Client: What is the target, and where does the binder sit?

Consultant: It is a bulb-type lectin domain-containing protein from Pseudonocardiales, possibly just one domain of it. The binder, a nanobody, sits on a patch of strands and their neighboring loops. All structures and binding changes here are computed, and none is confirmed by measurement.

Client: The target sequence is: MSDTVQSPGSLSGDQRIDSPDGQYHFGVLPDGNLAVGGPNGAEWDADIHDAPGARLDVQADGNLVLYKADGGVRWASNTSGVNAKLVMQDDRNIVLYNGDGAVLWSPNSYNK

The starting nanobody is: EVQLVESGGGLVQAGGSLRLSCVASGITLGTHFMAWYRQPPGNERDWVATIIGSSTSYADSVKGRFTVSRDNAKNTLYLQMNSLEPEDTATYYCWDFDQAIWGQGTLVTVSS

Modelled complex:
């Protein structure tokens, strides 16, 4: 199991990434929600329920974008970077890193 | 080892009701992210409803008519389907995001 989506890349409805120890996983749910699950079930979600069939893109420009099935944007991190990657970590965090290792986005920023 | 088994499908007249069950074995469902999908004859699998913990969401075509719920004492996910229409005819599947598994399906036929 991969723990990473390297730019350019995407996750869609039946795909997920797993933390290296296998305890946590991140994916896009069928209603368009973004979610982290763990050994006890749900750990975090974005509370998005109105974008069925959505795809989450880790774009070459360093933006993380949730596209609706019709191509419209439902949500974006609004970040910039080079060689960005989205990483599911053993500490339960889902993090978008720039290629140089700087954090571009994490759920704490999303919840603000 | 881990299985989801749907049941409760059958033939019902339009306007009728059915309750589908999805019994899990080999795992404890807890607060797992789960969903119901359906596959109409000759068509692709469509999302119906999602449950995350106690939060639920529904496809527009079933809102107000279908209710998803979970009984952790029975390790079972339910779909209550009311006011059934011929367009609801499909094989219904449950899905567990945290386990990345599908059930084998239960056929619902709604006659006019």
């Amino acid at each position: 199991m991969s723990d990473t989506v390297q730019s350019p890349g995407s996750l869609s409805g039946d795909q997920r990434i797993d933390s290296p120890d296998g305890q946590y996983h991140f994916g896009v749910l069928p209603d368009g929600n973004l979610a982290v699950g763990g050994p006890n079930g749900a750990e975090w979600d974005a509370d998005i329920h109105d974008a069925p069939g959505a795809r989450l893109d880790v774009q070459a420009d360093g933006n993380l974008v949730l596209y609706k099935a019709d191509g419209g944007v439902r949500w974006a991190s609004n970040t910039s970077g080079v060689n960005a990657k989205l990483v599911m970590q053993d500490d339960r965090n889902i993090v978008l890193y720039n290629g140089d290792g700087a954090v571009l986005w994490s759920p704490n920023s999303y919840n603000k | 080892e881990v299985q989801l088994v749907e049941s409760g499908g059958g033939l019902v007249q339009a306007g009728g009701s059915l309750r589908l069950s999805c019994v899990a074995s080999g795992i404890t469902l807890g607060t797992h992210f789960m969903a119901w999908y359906r596959q109409p004859p000759g068509n692709e699998r469509d999302w119906v409803a999602t449950i995350i913990g106690s939060s639920t969401s529904y496809a527009d075509s079933v809102k107000g008519r279908f209710t998803v719920s979970r009984d952790n004492a029975k390790n079972t996910l339910y779909l209550q389907m009311n006011s059934l229409e011929p367009e609801d005819t499909a094989t219904y599947y449950c899905w567990d995001f945290d386990q990345a598994i599908w059930g084998q399906g239960t056929l619902v036929t709604v006659s006019s």

How do they meet?

Consultant: Numbering runs sequentially along each chain, with no antibody scheme. The binder's F33 and F97 lie against a strand surface around the target's L29, while its Y37, W47 and W95 gather around the target's P30. Its T31, S57 and D98 make hydrogen bonds nearby. Each step is compared with the running best, initially this design.

Client: What does T to N at position 50, in the binder's CDR2, do?

Consultant: Predicted binding is essentially unchanged, so the running best stays. T50 rests against the target's D31, whereas N50 finds no steady partner, and the binder's T31 loses a hydrogen bond to the target's A42 backbone. The threonine's contact appears to contribute little.

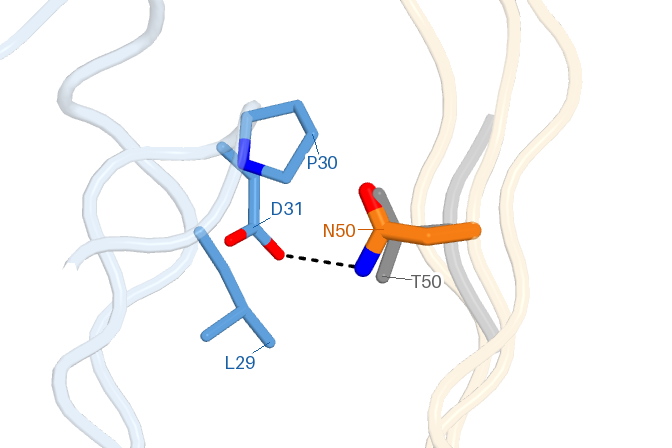
T to N at position 50 near the target's L29, P30 and D31, with the old side chain gray, the new one orange and target residues blue. These views use one predicted model apiece and draw its polar contacts as dashes; a bond that most other predictions lack is treated as absent in the text.

Client: And D to L at position 98, in CDR3?

Consultant: That mutation is computed to be unfavorable and is dropped. D98 hydrogen bonds to the target's H25 through its side chain and to R16 through its backbone. The leucine variant has no reliable placement, so its contacts are unknown, but losing a polar side chain is a plausible cause.

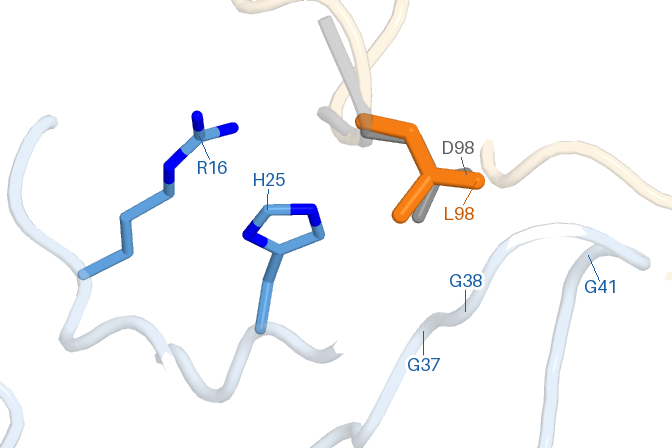
D to L at position 98, with the target's R16, H25, G38 and G41.

Client: What about S to R at position 57, in CDR2?

Consultant: The variant is predicted to bind more weakly and is set aside. S57 hydrogen bonds to the target's D31 and touches H49. Arginine might seem a natural partner for aspartate, yet no dependable pose emerges. It may be too large for the space.

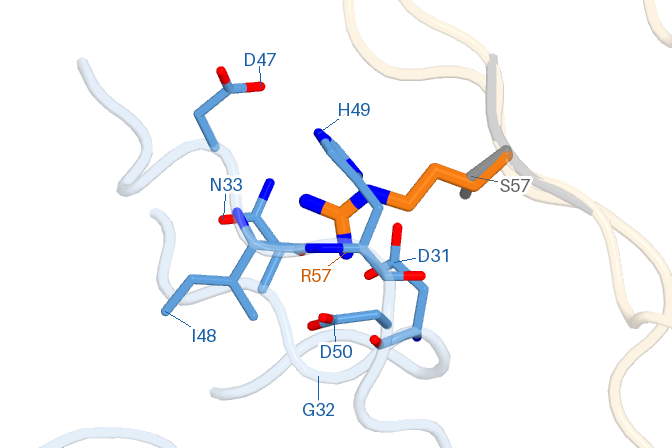
S to R at position 57, laid onto the earlier design's pose, near the target's D31, D47 and H49.

Client: Suppose it is S to I at position 57.

Consultant: The modelled interface deteriorates, and serine stays. Isoleucine adds branched bulk and has no hydroxyl to offer the target's D31. Either could matter, though the pose is too uncertain to separate them.

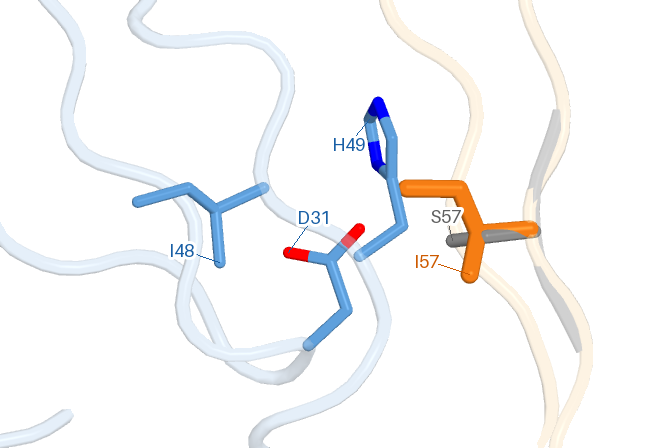
S to I at position 57, laid onto the earlier design's pose, beside the target's D31, I48 and H49.

Client: How does F to L at position 97, in CDR3, fare?

Consultant: It is predicted to destabilize the complex and is not kept. F97 spreads its ring over the target's R16, H25, G27 and L29, and its backbone bonds to R16. The leucine variant cannot be placed with confidence. Being hydrophobic is apparently insufficient, perhaps because a flat ring covers the exposed strand at G27 better.

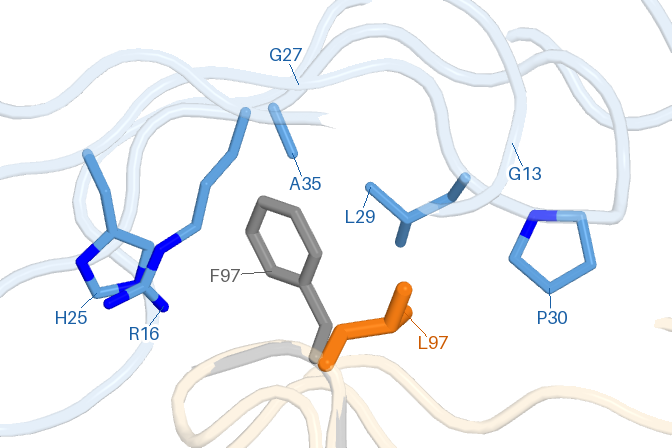
F to L at position 97, laid onto the earlier design's pose, with the target's R16, H25, G27 and L29.

Client: And F to Q at position 97?

Consultant: This is computed to be strongly unfavorable, so phenylalanine remains. No trustworthy pose shows what replaces the ring's contacts. Glutamine gives up both aromatic shape and hydrophobicity, which probably suits the surface around the target's L29 poorly.

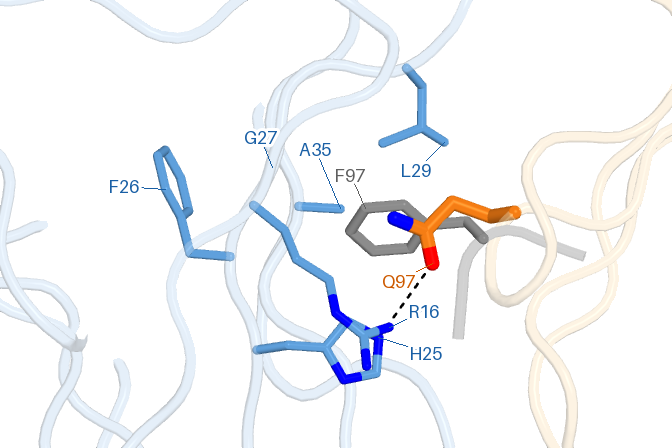
F to Q at position 97, among the target's R16, H25, G27 and L29.

Client: What happens with D to A at position 98?

Consultant: Predicted binding is weaker, and the running best stands. Alanine cannot make aspartate's side-chain bond to the target's H25, and its pose is unresolved. Since both small and large nonpolar replacements lose ground, polarity seems to matter here.

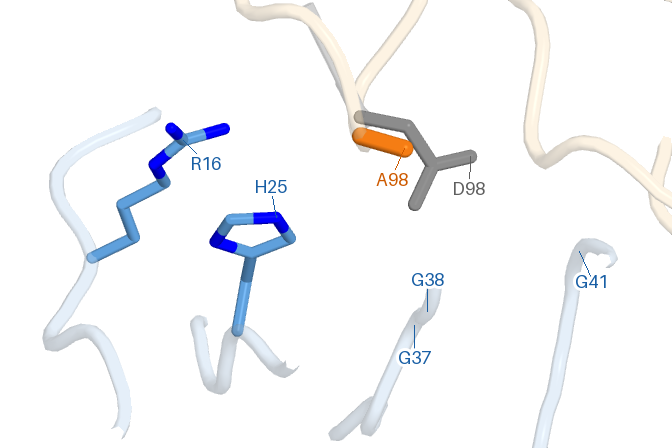
D to A at position 98, with the target's R16, H25, G38 and G41.

Client: How about W to P at position 95, in CDR3?

Consultant: The modelled interface deteriorates, so tryptophan is retained. W95 lies against the target's P30, while the proline variant has no clear binding position. Proline removes a broad ring and constrains the backbone, so lost packing or a distorted CDR3 could be responsible.

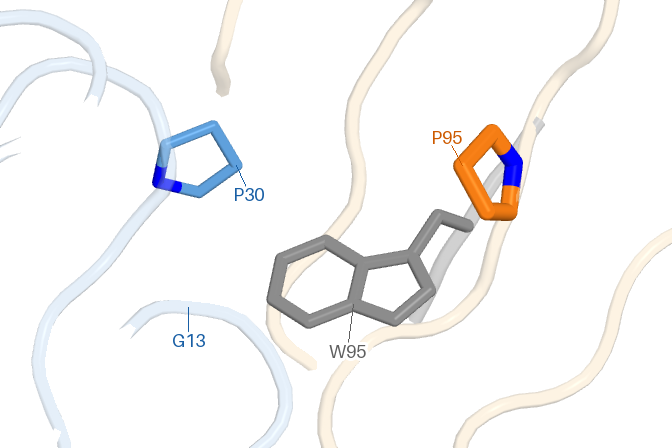
W to P at position 95, near the target's G13 and P30.

Client: What does F to E at position 97 give?

Consultant: A design predicted to bind much more weakly, which is discarded. The target's R16 might look inviting for glutamate, but no convincing pose supports that pairing. Replacing the ring that covers G27 and L29 with a charge is probably costly, since charged groups resist burial.

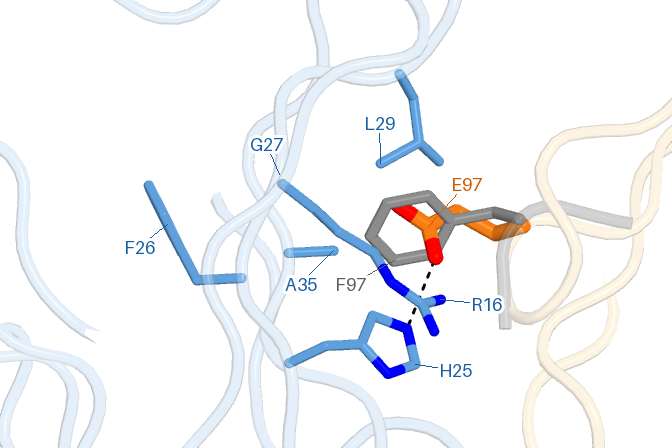
F to E at position 97, among the target's R16, H25, G27 and L29.

Client: And F to R at position 33, in CDR1?

Consultant: It is predicted to destabilize the complex severely and is left behind. F33 nestles against the target's L29, A35, V36 and A42, all nonpolar. The arginine variant has no credible placement, and a long, charged side chain is likely a poor match for that patch.

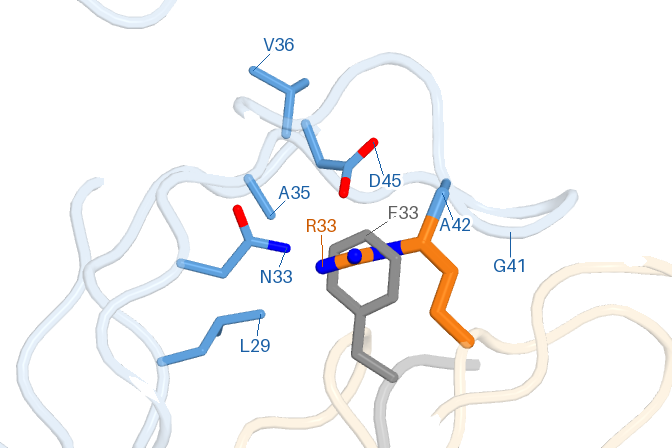
F to R at position 33, with the target's L29, A35, V36 and A42.

Client: What about D to N at position 98?

Consultant: The modelled interface improves greatly, and this becomes the running best. N98 keeps the backbone bond to the target's R16. Aspartate's side-chain bond to H25 gives way to one from the binder's backbone, and the new side chain bonds to the backbones of the target's G38 and G41. An amide can donate hydrogen bonds to backbone carbonyls, which a carboxylate, leucine or alanine cannot, and that likely explains the gain.

Elsewhere, the binder's F33, W95 and F97 gain contact with the target's D45, L29 and F26, respectively, while its T31 loses a bond to the target's N40 backbone.

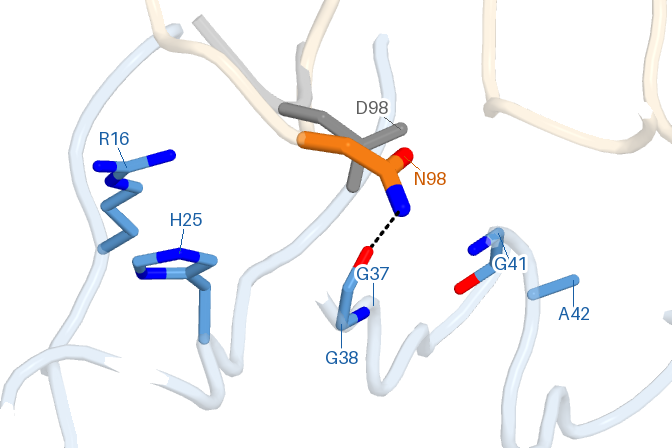
D to N at position 98, with the target's R16, H25, G38 and G41.

Client: With N98 in place, what does S to D at position 55, in CDR2, do?

Consultant: It is computed to be about neutral and is not adopted. S55 only grazes the target's H49. Aspartate lands near the target's D47, a like charge, but any repulsion seems to cost little, perhaps because water screens it.

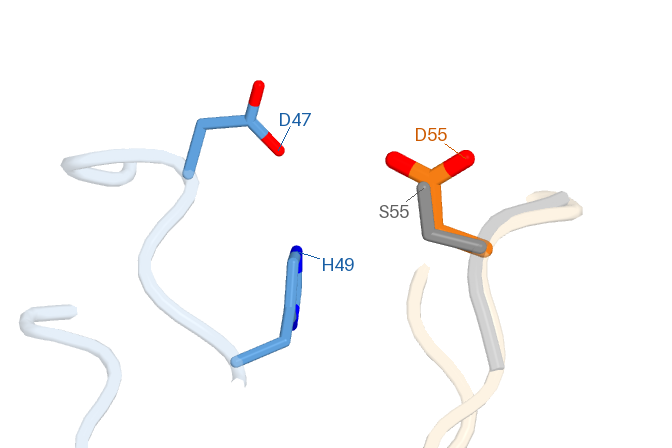
S to D at position 55, near the target's D47 and H49.

Client: And T to V at position 31, in CDR1?

Consultant: That variant is predicted to bind far more weakly, so threonine stays. T31 bonds to the target's A42 backbone through both its own backbone and its side chain. V31 merely leans on the target's N40 and G41, and the binder's F33 loses contact with the target's V36 and G37. Valine has nearly threonine's shape, which points to the missing hydrogen bonding as the cause.

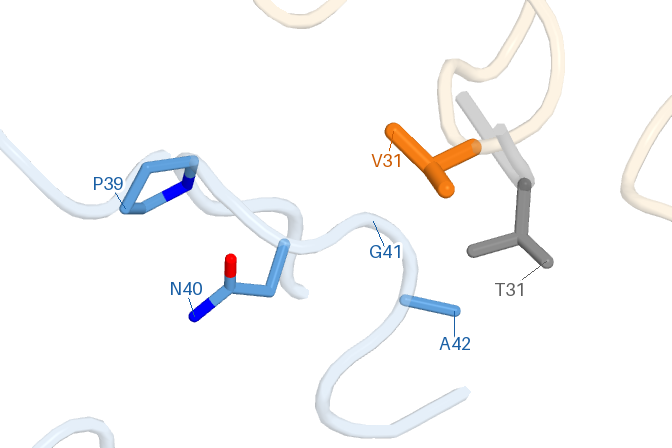
T to V at position 31, beside the target's N40, G41 and A42.

Client: How does F to Y at position 33 turn out?

Consultant: It is computed to be highly unfavorable and is not carried forward. Tyrosine gains a hydrogen bond to the target's W44 backbone and still touches L29, A35 and A42, but loses V36, G37 and D45. The binder's T31 also loses its backbone-to-backbone bond with A42. Accommodating the hydroxyl may displace CDR1, costing more than the new bond returns.

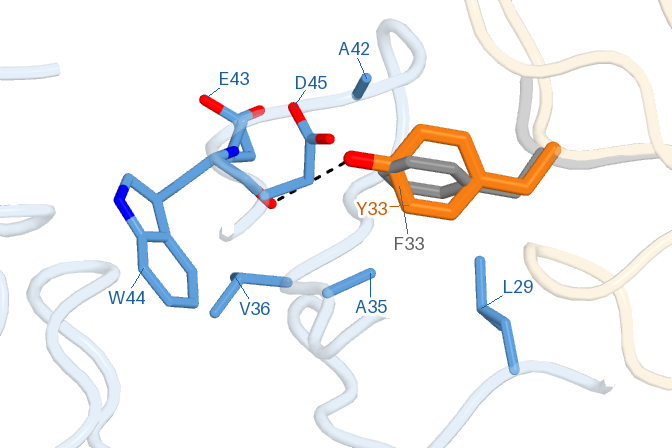
F to Y at position 33, with the target's L29, A35, V36, A42 and W44.

Client: What about S to T at position 55?

Consultant: The mutation is predicted to stabilize the complex and joins N98 in the running best. Where serine hardly reaches the target's H49, threonine packs against it. The added methyl group probably fills a small gap, a contact that aspartate does not supply.

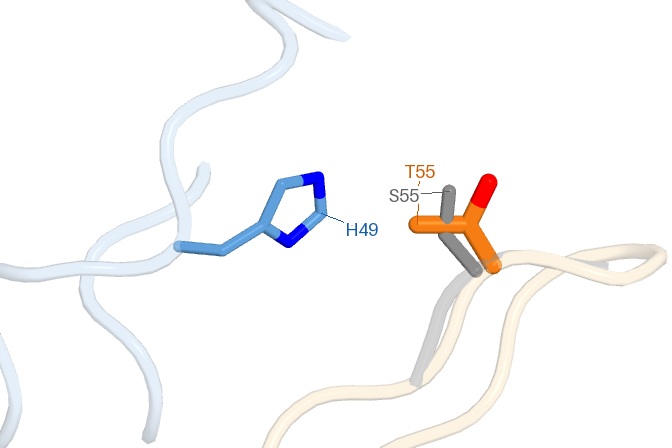
S to T at position 55, beside the target's H49.

Client: And S to T at position 57?

Consultant: The modelled interface deteriorates, so S57 is kept. Threonine preserves serine's hydrogen bond and packing with the target's D31 and adds contact with H49, so the contacts do not explain the loss. Arginine, isoleucine and threonine are all larger than serine, which suggests limited room.

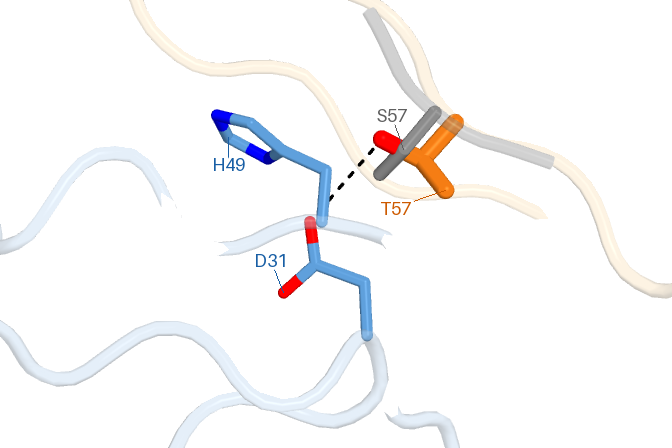
S to T at position 57, with the target's D31 and H49.

Client: What does T to N at position 31 do?

Consultant: The design is predicted to bind more tightly and becomes the running best, keeping T55 and N98. Asparagine retains both of threonine's bonds to the target's A42 backbone and also packs against G41. Valine touches G41 too, so that contact seems helpful only when the hydrogen bonds survive.

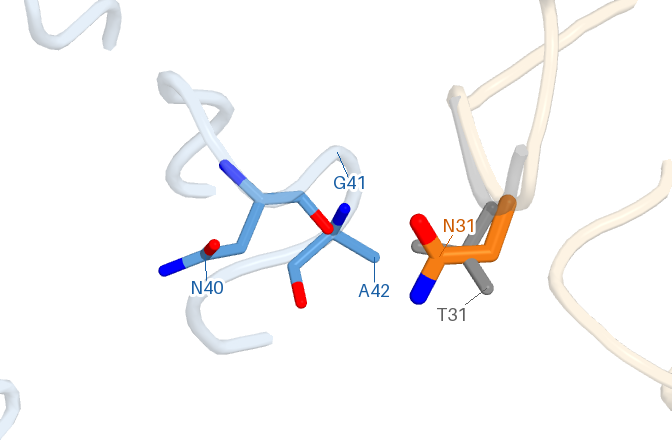
T to N at position 31, beside the target's N40, G41 and A42.

Client: How about A to T at position 100, in CDR3?

Consultant: It is computed to be unfavorable, and alanine stays. A100 just brushes the target's R16, while threonine presses on R16 and H25. The binder's F97 gains contact with the target's A35 and G37, and its N98 with G37. However, its N31 loses the side-chain bond to the target's A42, its F33 loses V36, and its I52 loses A42. The extra bulk may tilt the binder toward CDR3 at the other loops' expense.

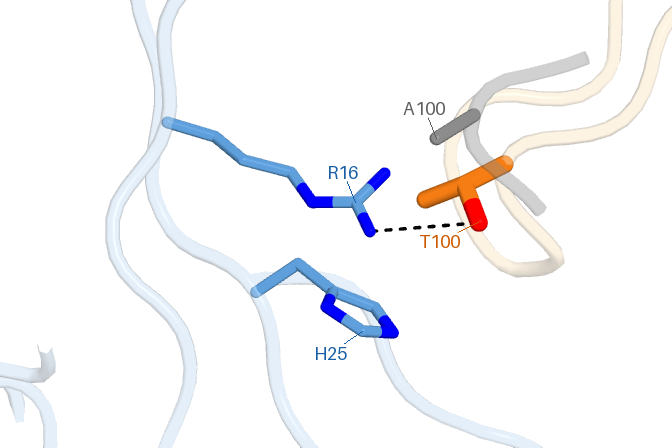
A to T at position 100, with the target's R16 and H25.

Client: And F to E at position 33?

Consultant: The modelled interface deteriorates sharply, and the running best is unchanged. Glutamate hydrogen bonds to the target's H25 and still touches L29 and A42, but gives up A35, V36, G37 and D45. The binder's N98 gains packing on H25, while its N31 loses the G41 contact and side-chain bond to A42, and its W95 loses L29. As with tyrosine, a new hydrogen bond apparently cannot replace phenylalanine's fit.

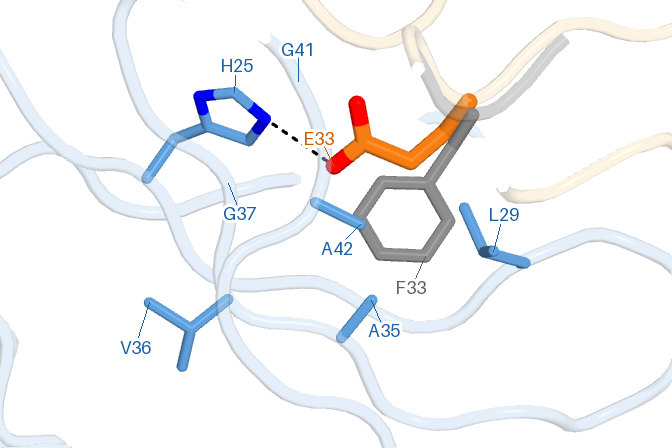
F to E at position 33, with the target's H25, L29, A35, V36 and A42.

Client: Which design is best overall?

Consultant: The one combining D to N at position 98, S to T at position 55 and T to N at position 31. It has a confidently modelled interface and is predicted to bind much more tightly than the start.

Its sequence is: EVQLVESGGGLVQAGGSLRLSCVASGITLGNHFMAWYRQPPGNERDWVATIIGSTTSYADSVKGRFTVSRDNAKNTLYLQMNSLEPEDTATYYCWDFNQAIWGQGTLVTVSS

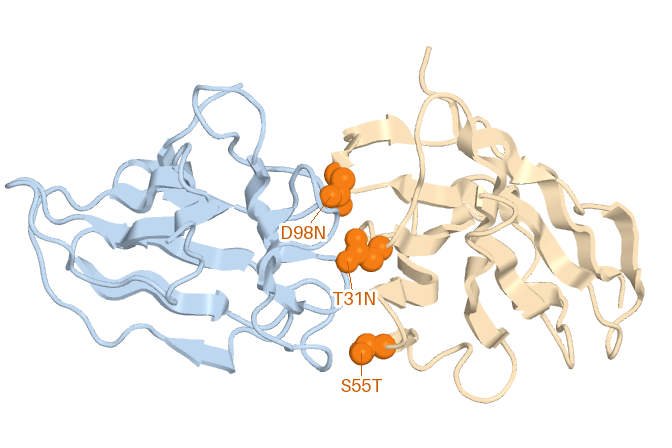
The whole final complex, with the target pale blue, the binder pale orange and side chains that differ from the start as orange spheres.

Client: So what does this target want from a binder?

Consultant: The predictions favor phenylalanine at binder positions 33 and 97, covering the target's strands around G27, L29 and A35, with tryptophan at 95 against P30. The binder's Y37 and W47 also meet P30, though neither is varied here.

Around that core, they favor neutral side chains that hydrogen bond to the target's loop backbone: asparagine at 98, reaching G41, gives the largest predicted gain, and asparagine at 31 holds A42. Threonine suits 55, against the target's H49, while 57 is best left as serine, bonded to the target's D31, and 100 as alanine.

They argue against charged or polar replacements for either phenylalanine, leucine at 97, proline at 95, nonpolar side chains at 31 or 98, and added bulk at 57 or 100. A new contact tends to be favored only when the existing packing and the bonds to the target's A42 stay in place.